# Side-chain replacements in a minibinder against the exodeoxyribonuclease VII small subunit

The starting design is an 84-residue helical minibinder that lays its first two helices against the small subunit of bacterial exodeoxyribonuclease VII. Helix 1 follows the target from Val28 to Arg46. Helix 2 covers the stretch from Tyr7 to Ile26 and also reaches Leu31, Val35 and Ile42, while the loop between the two helices meets target Leu49.

Target sequence: MSKNINYTEAIVELEGIVSDIENASIGVDELSEKVKRAAELIKFCRSKLTSTEKEVNSILSNLSTEEKPEENPG

Starting design: NIKKIKKAVKKLKKAAKKLIKKGGSSKKQIIQTLTIIILLLKALKKQVKIYIKKGKSKEAKEVLKEIDEDIEEYKKIGKKIENQ

Computed backbone of the complex, before any changes:
């Protein structure tokens, strides 16, 4: 699947980037690319956290509407 | 070339700050990501020090200072979130 990355997978990739950067032989250009990729992954993590919060709020809103007193008194 | 690293660090900083601001209900995930950001910054600091040893560079020293400041900031934030 072309973009089946979730929050956990992003964290795993970030951990791999940490290991790559800790390699004493890494060059300046590779280092800068690794940091840029890490920033993209962090933005992705933020997006996933925001999306999860939005999904929860959506679900709660729907439940409140469906549990209107007249429709679902019990 | 150290300028590329400086720009990348600034991008990382912006992304980290936006993550922290949005860290409402997903405390565990924010802490996980923040811990990794700190590890990234520590690893980056190590590499920047190597570049400084190869020659004097004002830009490399500026990057190092920014990394140190960010590490301390994120440690404090992470500790605060853990204690919530």
């Amino acid at each position: 699947m072309s973009k089946n990355i979730n929050y956990t997978e992003a964290i795993v990739e970030l951990e791999g980037i940490v290991s790559d950067i800790e390699n004493a032989s890494i060059g300046v250009d590779e280092l800068s690319e690794k940091v840029k990729r890490a920033a993209e992954l962090i933005k992705f993590c933020r997006s996933k956290l925001t999306s999860t919060e939005k999904e929860v709020n959506s679900i709660l809103s729907n439940l409140s509407t469906e549990e209107k007193p007249e429709e679902n008194p019990g | 070339n150290i300028k590329k690293i400086k720009k990348a660090v600034k991008k990382l900083k912006k992304a980290a700050k936006k993550l922290i601001k949005k860290g409402g209900s997903s405390k565990k995930q924010i802490i996980q990501t923040l811990t990794i950001i700190i590890l990234l910054l520590k690893a980056l600091k190590k590499q920047v020090k190597i570049y400084i040893k190869k020659g004097k560079s004002k830009e490399a020293k500026e990057v190092l200072k920014e990394i140190d400041e960010d590490i301390e900031e994120y440690k404090k934030i992470g500790k605060k979130i853990e204690n919530q």

All structures and binding effects described here are computed and would need confirmation by experiment. Each trial makes one replacement in the binder and is compared with the running best.

## The central helical face

Trial 1, A8M, lengthens a helix 1 alanine that rests against target Val35. The replacement is predicted to be damaging. No reliable binding arrangement emerges, and a plausible reason is that the helices approach too closely here to admit methionine.

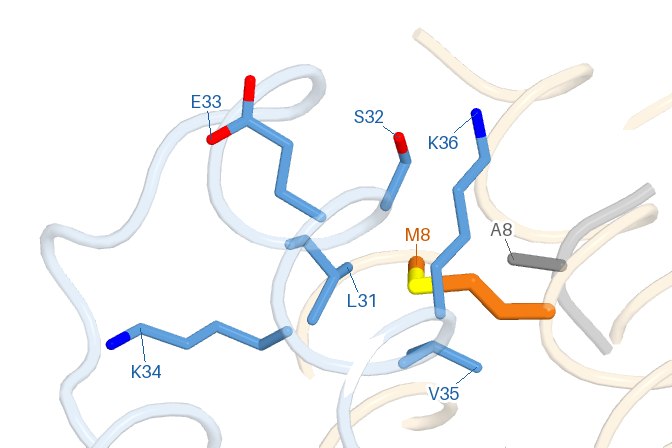
Replacement A8M near target Leu31, Ser32, Val35 and Lys36, with the old side chain gray, the new one orange and target residues blue. These views use one predicted model apiece and draw its polar contacts as dashes; the description keeps to bonds found in a majority of the models.

Trial 2 makes T33Y in helix 2, where the threonine forms a hydrogen bond with target Tyr7. This variant ranks worse. Its position on the target is uncertain, but the rigid aromatic ring may be too large for the site.

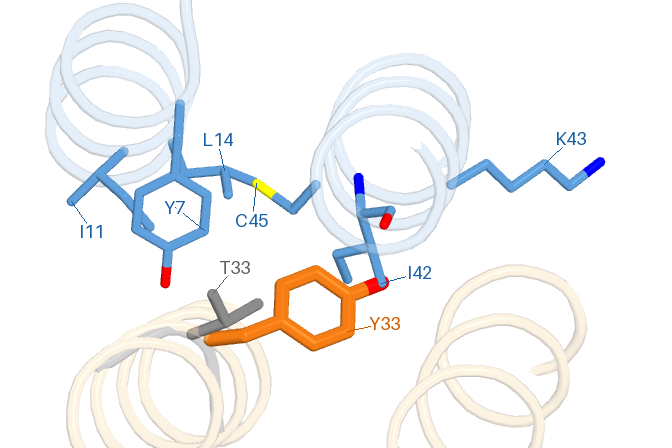
Replacement T33Y near target Tyr7, Ile11, Ile42 and Cys45.

Trial 3, Q32L, changes the neighboring glutamine, which only grazes target Tyr7. The replacement is predicted to be tolerated, with no clear gain, and is not kept. The model cannot place this variant with confidence, so any contribution from the leucine is unknown.

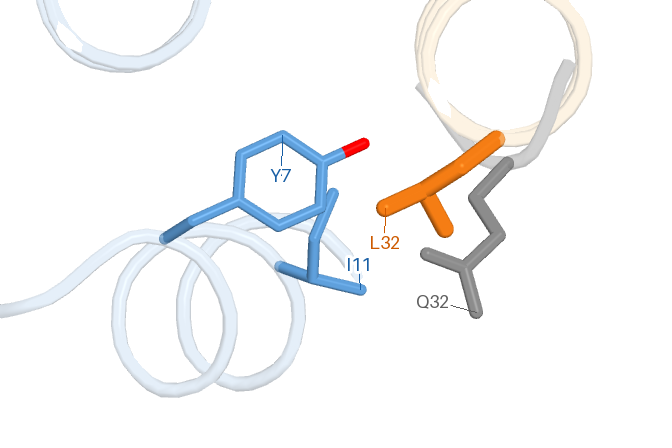
Replacement Q32L near target Tyr7 and Ile11.

In trial 4, I36Y replaces a helix 2 isoleucine lying against target Ile11, Leu14 and Glu15. The design ranks worse. No dependable model of the complex results, and the largely aliphatic patch probably suits a compact side chain better than a ring tipped with a hydroxyl.

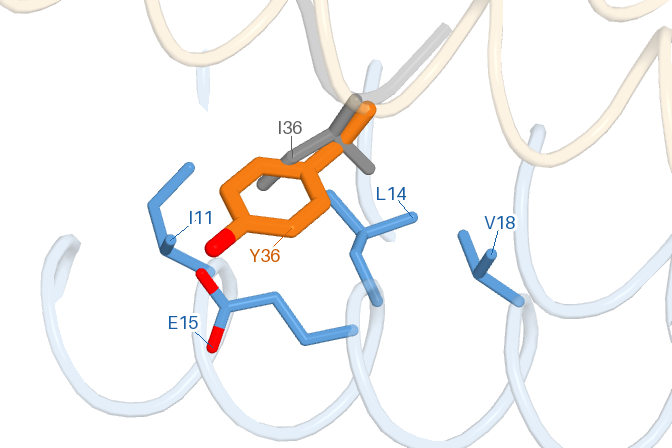
Replacement I36Y near target Ile11, Leu14, Glu15 and Val18.

Trial 5, T33L, returns to the threonine that hydrogen bonds to target Tyr7. The replacement is predicted to be strongly advantageous and becomes the running best. Leu33 gives up the hydrogen bond and sits against target Cys45. Elsewhere, binder Lys4 gains target Val28 and binder Ile50 gains target Ala24, while binder Leu12 and Ala15 loosen their hold around target Ile42. Taken with the tyrosine result, this suggests a hydrophobic site with room for a medium-sized aliphatic group.

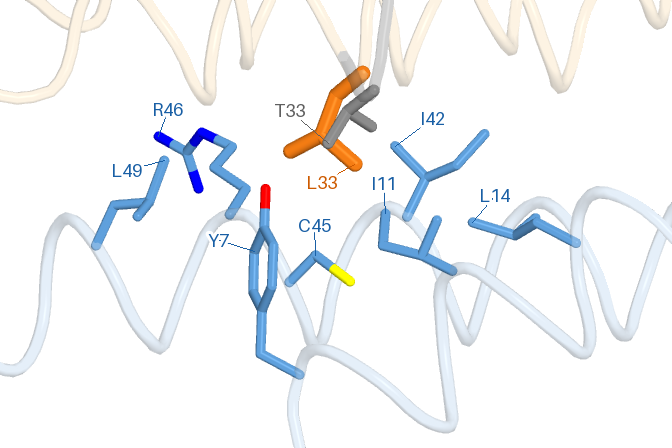
Replacement T33L near target Tyr7, Leu14, Ile42 and Cys45.

## The surface from Val18 to Arg46

Trial 6 introduces L19M at a helix 1 leucine that leans on target Arg46. Predicted binding ranks far worse. The variant has no well-defined placement, so contacts cannot explain the size of the loss, although leucine's branched shape may matter.

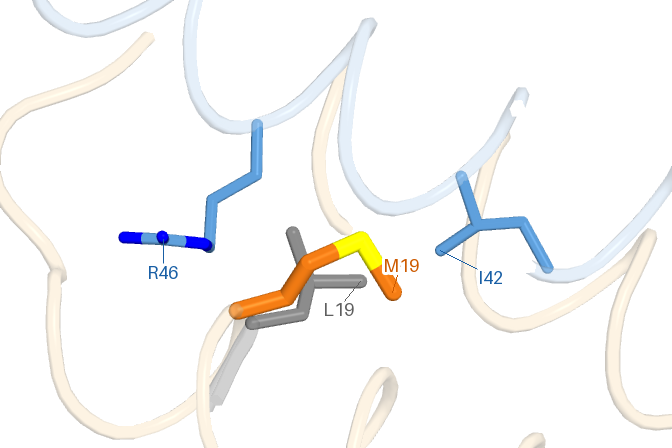
Replacement L19M near target Ile42 and Arg46.

Trial 7, L40Y, enlarges a helix 2 leucine in contact with target Val18 and Ala38. The replacement is predicted to be severely damaging. The complex is no longer modelled reliably, possibly because tyrosine forces extra bulk and a polar group between two target helices.

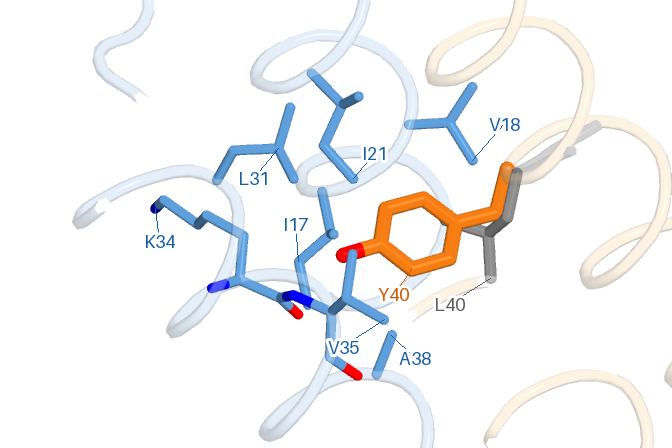
Replacement L40Y near target Ile17, Val18, Ile21 and Ala38.

Trial 8 tests L19Y, again at the leucine beside target Arg46. It ranks far worse and yields no trustworthy arrangement. Since both a flexible chain and an aromatic ring fare poorly, leucine's particular shape may be needed, either at the interface or to hold the binder's own helices together.

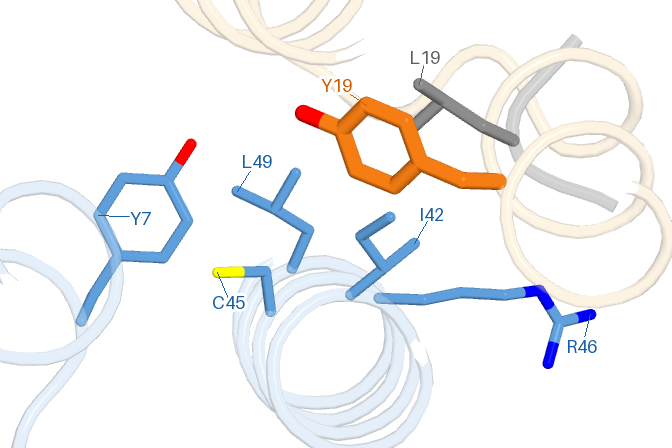
Replacement L19Y near target Ile42, Arg46 and Leu49.

Trial 9, A15E, places an acid in helix 1, where the alanine now scarcely reaches target Ile42. The change is predicted to be advantageous and joins Leu33 in the running best. Glu15 lies along target Ala39, Ile42 and Lys43 and forms a salt bridge with Arg46, so it probably supplies both packing and a complementary charge.

The surrounding contacts also shift. Binder Ile5 meets target Ser32, binder Leu12 meets target Ala39, and binder Lys18 sits near the similarly charged Arg46. The contacts of binder Lys4 and Ile50 gained in trial 5 disappear, as does a hydrogen bond from binder Gln32 to target Tyr7.

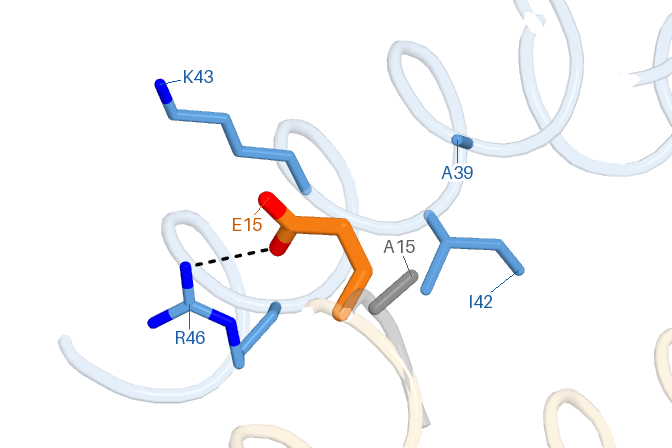
Replacement A15E near target Ala39, Ile42, Lys43 and Arg46.

Trial 10, E15R, reverses the charge of that glutamate, the partner of target Arg46 and neighbor of Lys43. This design ranks far worse. Its placement is unresolved, but repulsion from the two basic residues is a likely cause. The three side chains compared here point to a preference for negative charge over length alone.

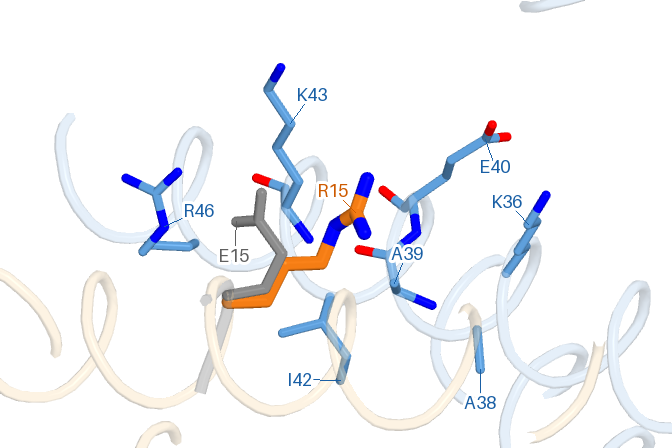
Replacement E15R near target Ala39, Ile42, Lys43 and Arg46.

In trial 11, I37L moves the branch point of a helix 2 residue that touches target Ile42. The ranking is essentially unchanged, and isoleucine stays. Leu37 has no persistent target contact, while binder Leu12 picks up target Ala38, which may compensate.

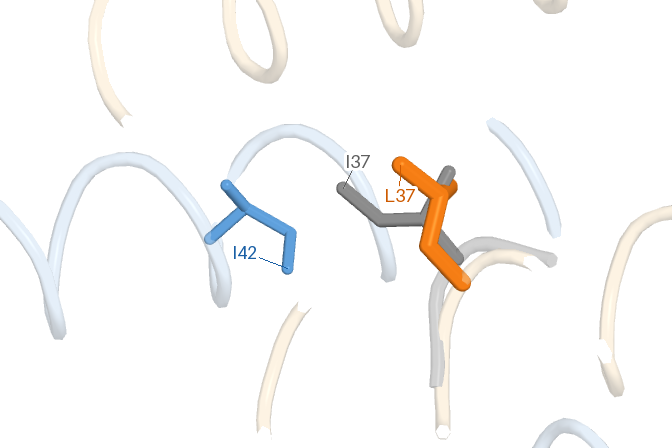
Replacement I37L near target Ile42.

## The connecting loop and the periphery

Trial 12 makes K22H at the end of helix 1. The lysine contacts target Arg46, Leu49 and Thr50, with a hydrogen bond to Thr50 and a salt bridge to Glu53. Histidine is predicted to be tolerated but is not adopted. It keeps the hydrogen bond and touches Leu49 and Glu53, while binder Leu40 loses target Ile21. The salt bridge therefore appears dispensable.

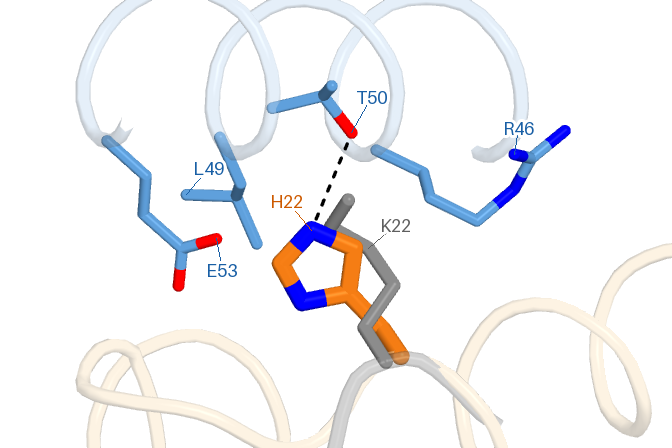
Replacement K22H near target Arg46, Leu49, Thr50 and Glu53.

Trial 13, K79V, alters a helix 3 lysine with no lasting contact to the target. The variant ranks about level with the running best and is set aside. Valine makes no consistent contact either, as expected for a position outside the interface.

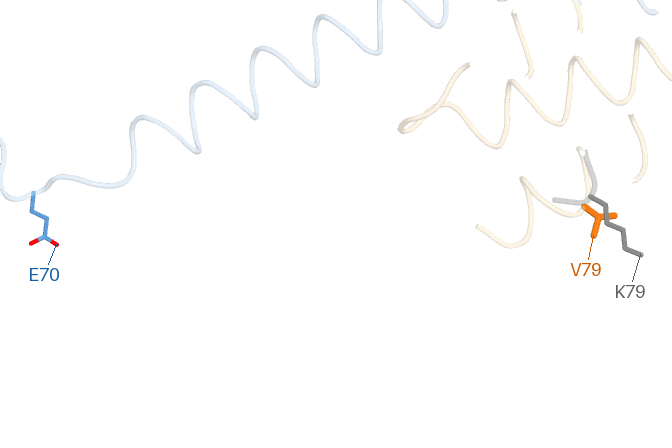
Replacement K79V shown with target Glu70.

In trial 14, S26F replaces a loop serine that touches target Leu49. The design ranks better and becomes the running best. Phe26 retains Leu49 and extends to target Thr52 and Glu53. The edge of the interface probably has room for a ring, which covers more of the target helix than serine can.

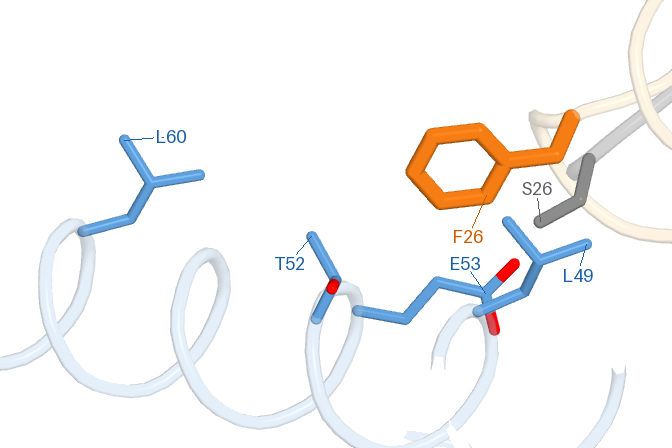
Replacement S26F near target Leu49, Thr52 and Glu53.

## The target's turn and the flanking side chains

Trial 15, Q47I, changes a helix 2 glutamine that hydrogen bonds to the backbone of target Ile21 and Asn23 and lies against Ile21, Ile26 and Leu31. The replacement is predicted to be damaging. Ile47 keeps only Leu31, and helix 1 loses the contacts of binder Ile5 with target Ser32 and binder Ala8 with target Lys36, along with the salt bridge from binder Lys11 to target Glu40. Isoleucine cannot satisfy exposed backbone groups, which likely contributes to the loss.

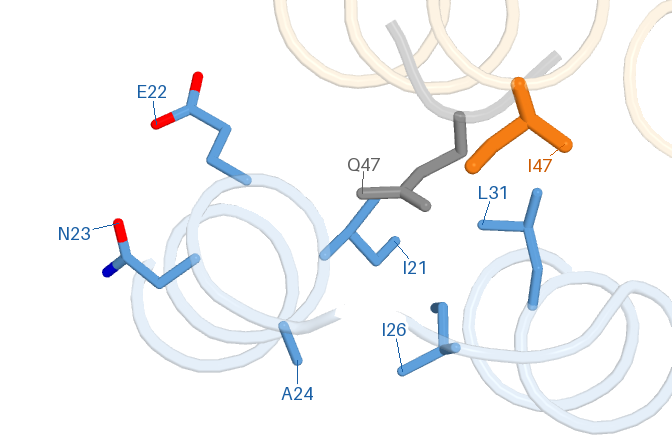
Replacement Q47I near target Ile21, Asn23, Ile26 and Leu31.

Trial 16 introduces Q29E at a helix 2 glutamine touching target Tyr7 and Leu49. The predicted effect is neutral, and glutamine is retained. Glu29 keeps Leu49 but not Tyr7, suggesting that the latter contact adds little here.

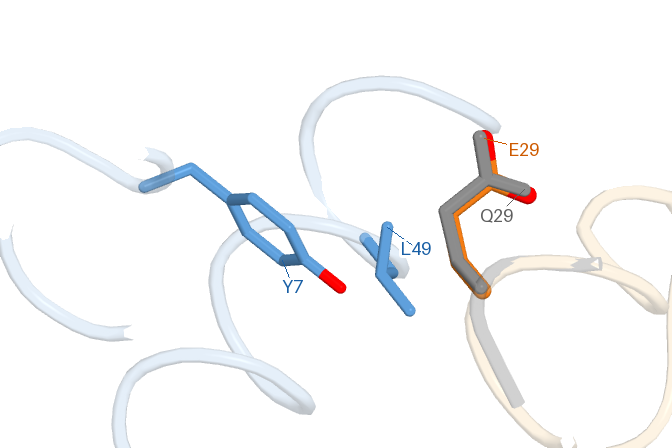
Replacement Q29E near target Tyr7 and Leu49.

Trial 17, K18W, replaces the helix 1 lysine that lies against target Arg46 despite their shared positive charge. It ranks far worse. Trp18 still touches Arg46 and removes the charge conflict, but binder Ile5, Ala8 and Lys11 lose the same contacts as in trial 15. The bulky ring may disturb the seating of helix 1, though the local contacts do not explain so large a penalty.

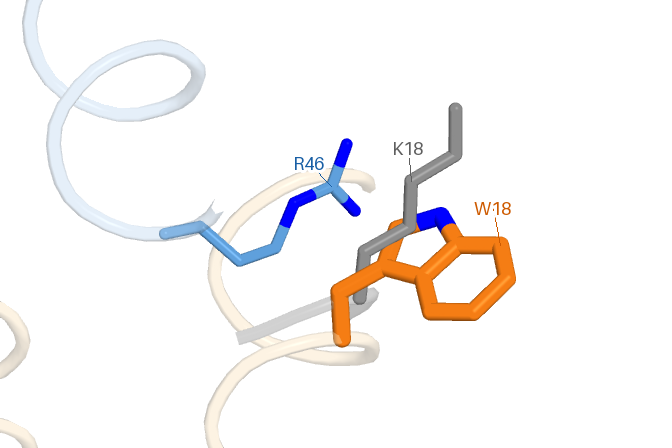
Replacement K18W near target Arg46.

Trial 18, Q47F, revisits the glutamine bonded to the backbone of target Ile21 and Asn23. Phenylalanine is predicted to be damaging. It lies against target Ile26, Val28 and Leu31, and binder Lys4 and Leu19 gain target Asp29 and Ile42, respectively. However, the backbone hydrogen bonds are gone, as are the same helix 1 contacts. Both replacements at this position suggest that hydrophobic packing does not make up for the glutamine's amide.

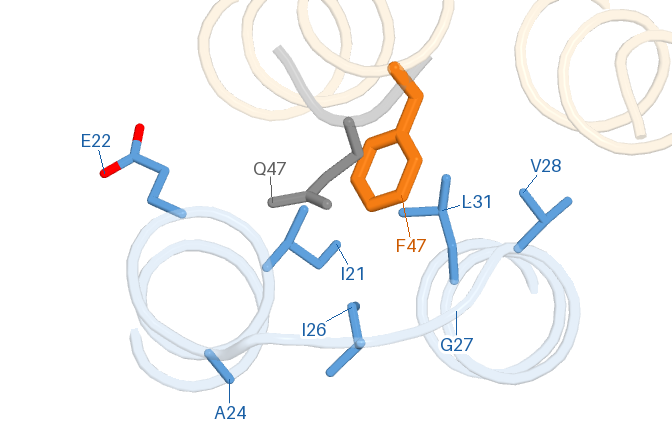
Replacement Q47F near target Ile21, Ile26, Val28 and Leu31.

## What the predictions favor at this interface

The best design overall comes from trial 14 and carries T33L, A15E and S26F. It ranks far better than the starting design, and its interface is predicted with confidence.

Final design: NIKKIKKAVKKLKKEAKKLIKKGGSFKKQIIQLLTIIILLLKALKKQVKIYIKKGKSKEAKEVLKEIDEDIEEYKKIGKKIENQ

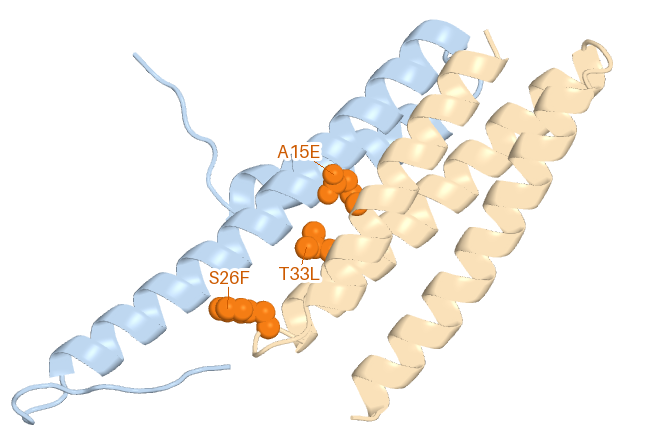
The final complex, with the target pale blue, the binder pale orange and the side chains that differ from the start as orange spheres.

The predictions favor an aliphatic center. Binder Leu33, the largest gain, ends up against target Ile11, Ile42 and Cys45, while binder Ile36 covers Ile11 and Leu14 and binder Leu40 covers Val18 and Ile21. Tyrosine is disfavored at all three positions. Binder position 8 does better with alanine than methionine opposite target Val35, and position 19 prefers leucine to methionine or tyrosine.

Around this center, the models favor glutamate at binder position 15 facing target Lys43 and Arg46, an aromatic ring at position 26 over target Leu49 and Thr52, and glutamine at position 47 to bond with the backbone of the target's turn. Binder positions 22, 29, 32, 37 and 79 accept the replacements tried without clear benefit. The changes to avoid are extra bulk in the closely packed center, positive charge at position 15, tryptophan at position 18 and a hydrophobic side chain in place of Gln47.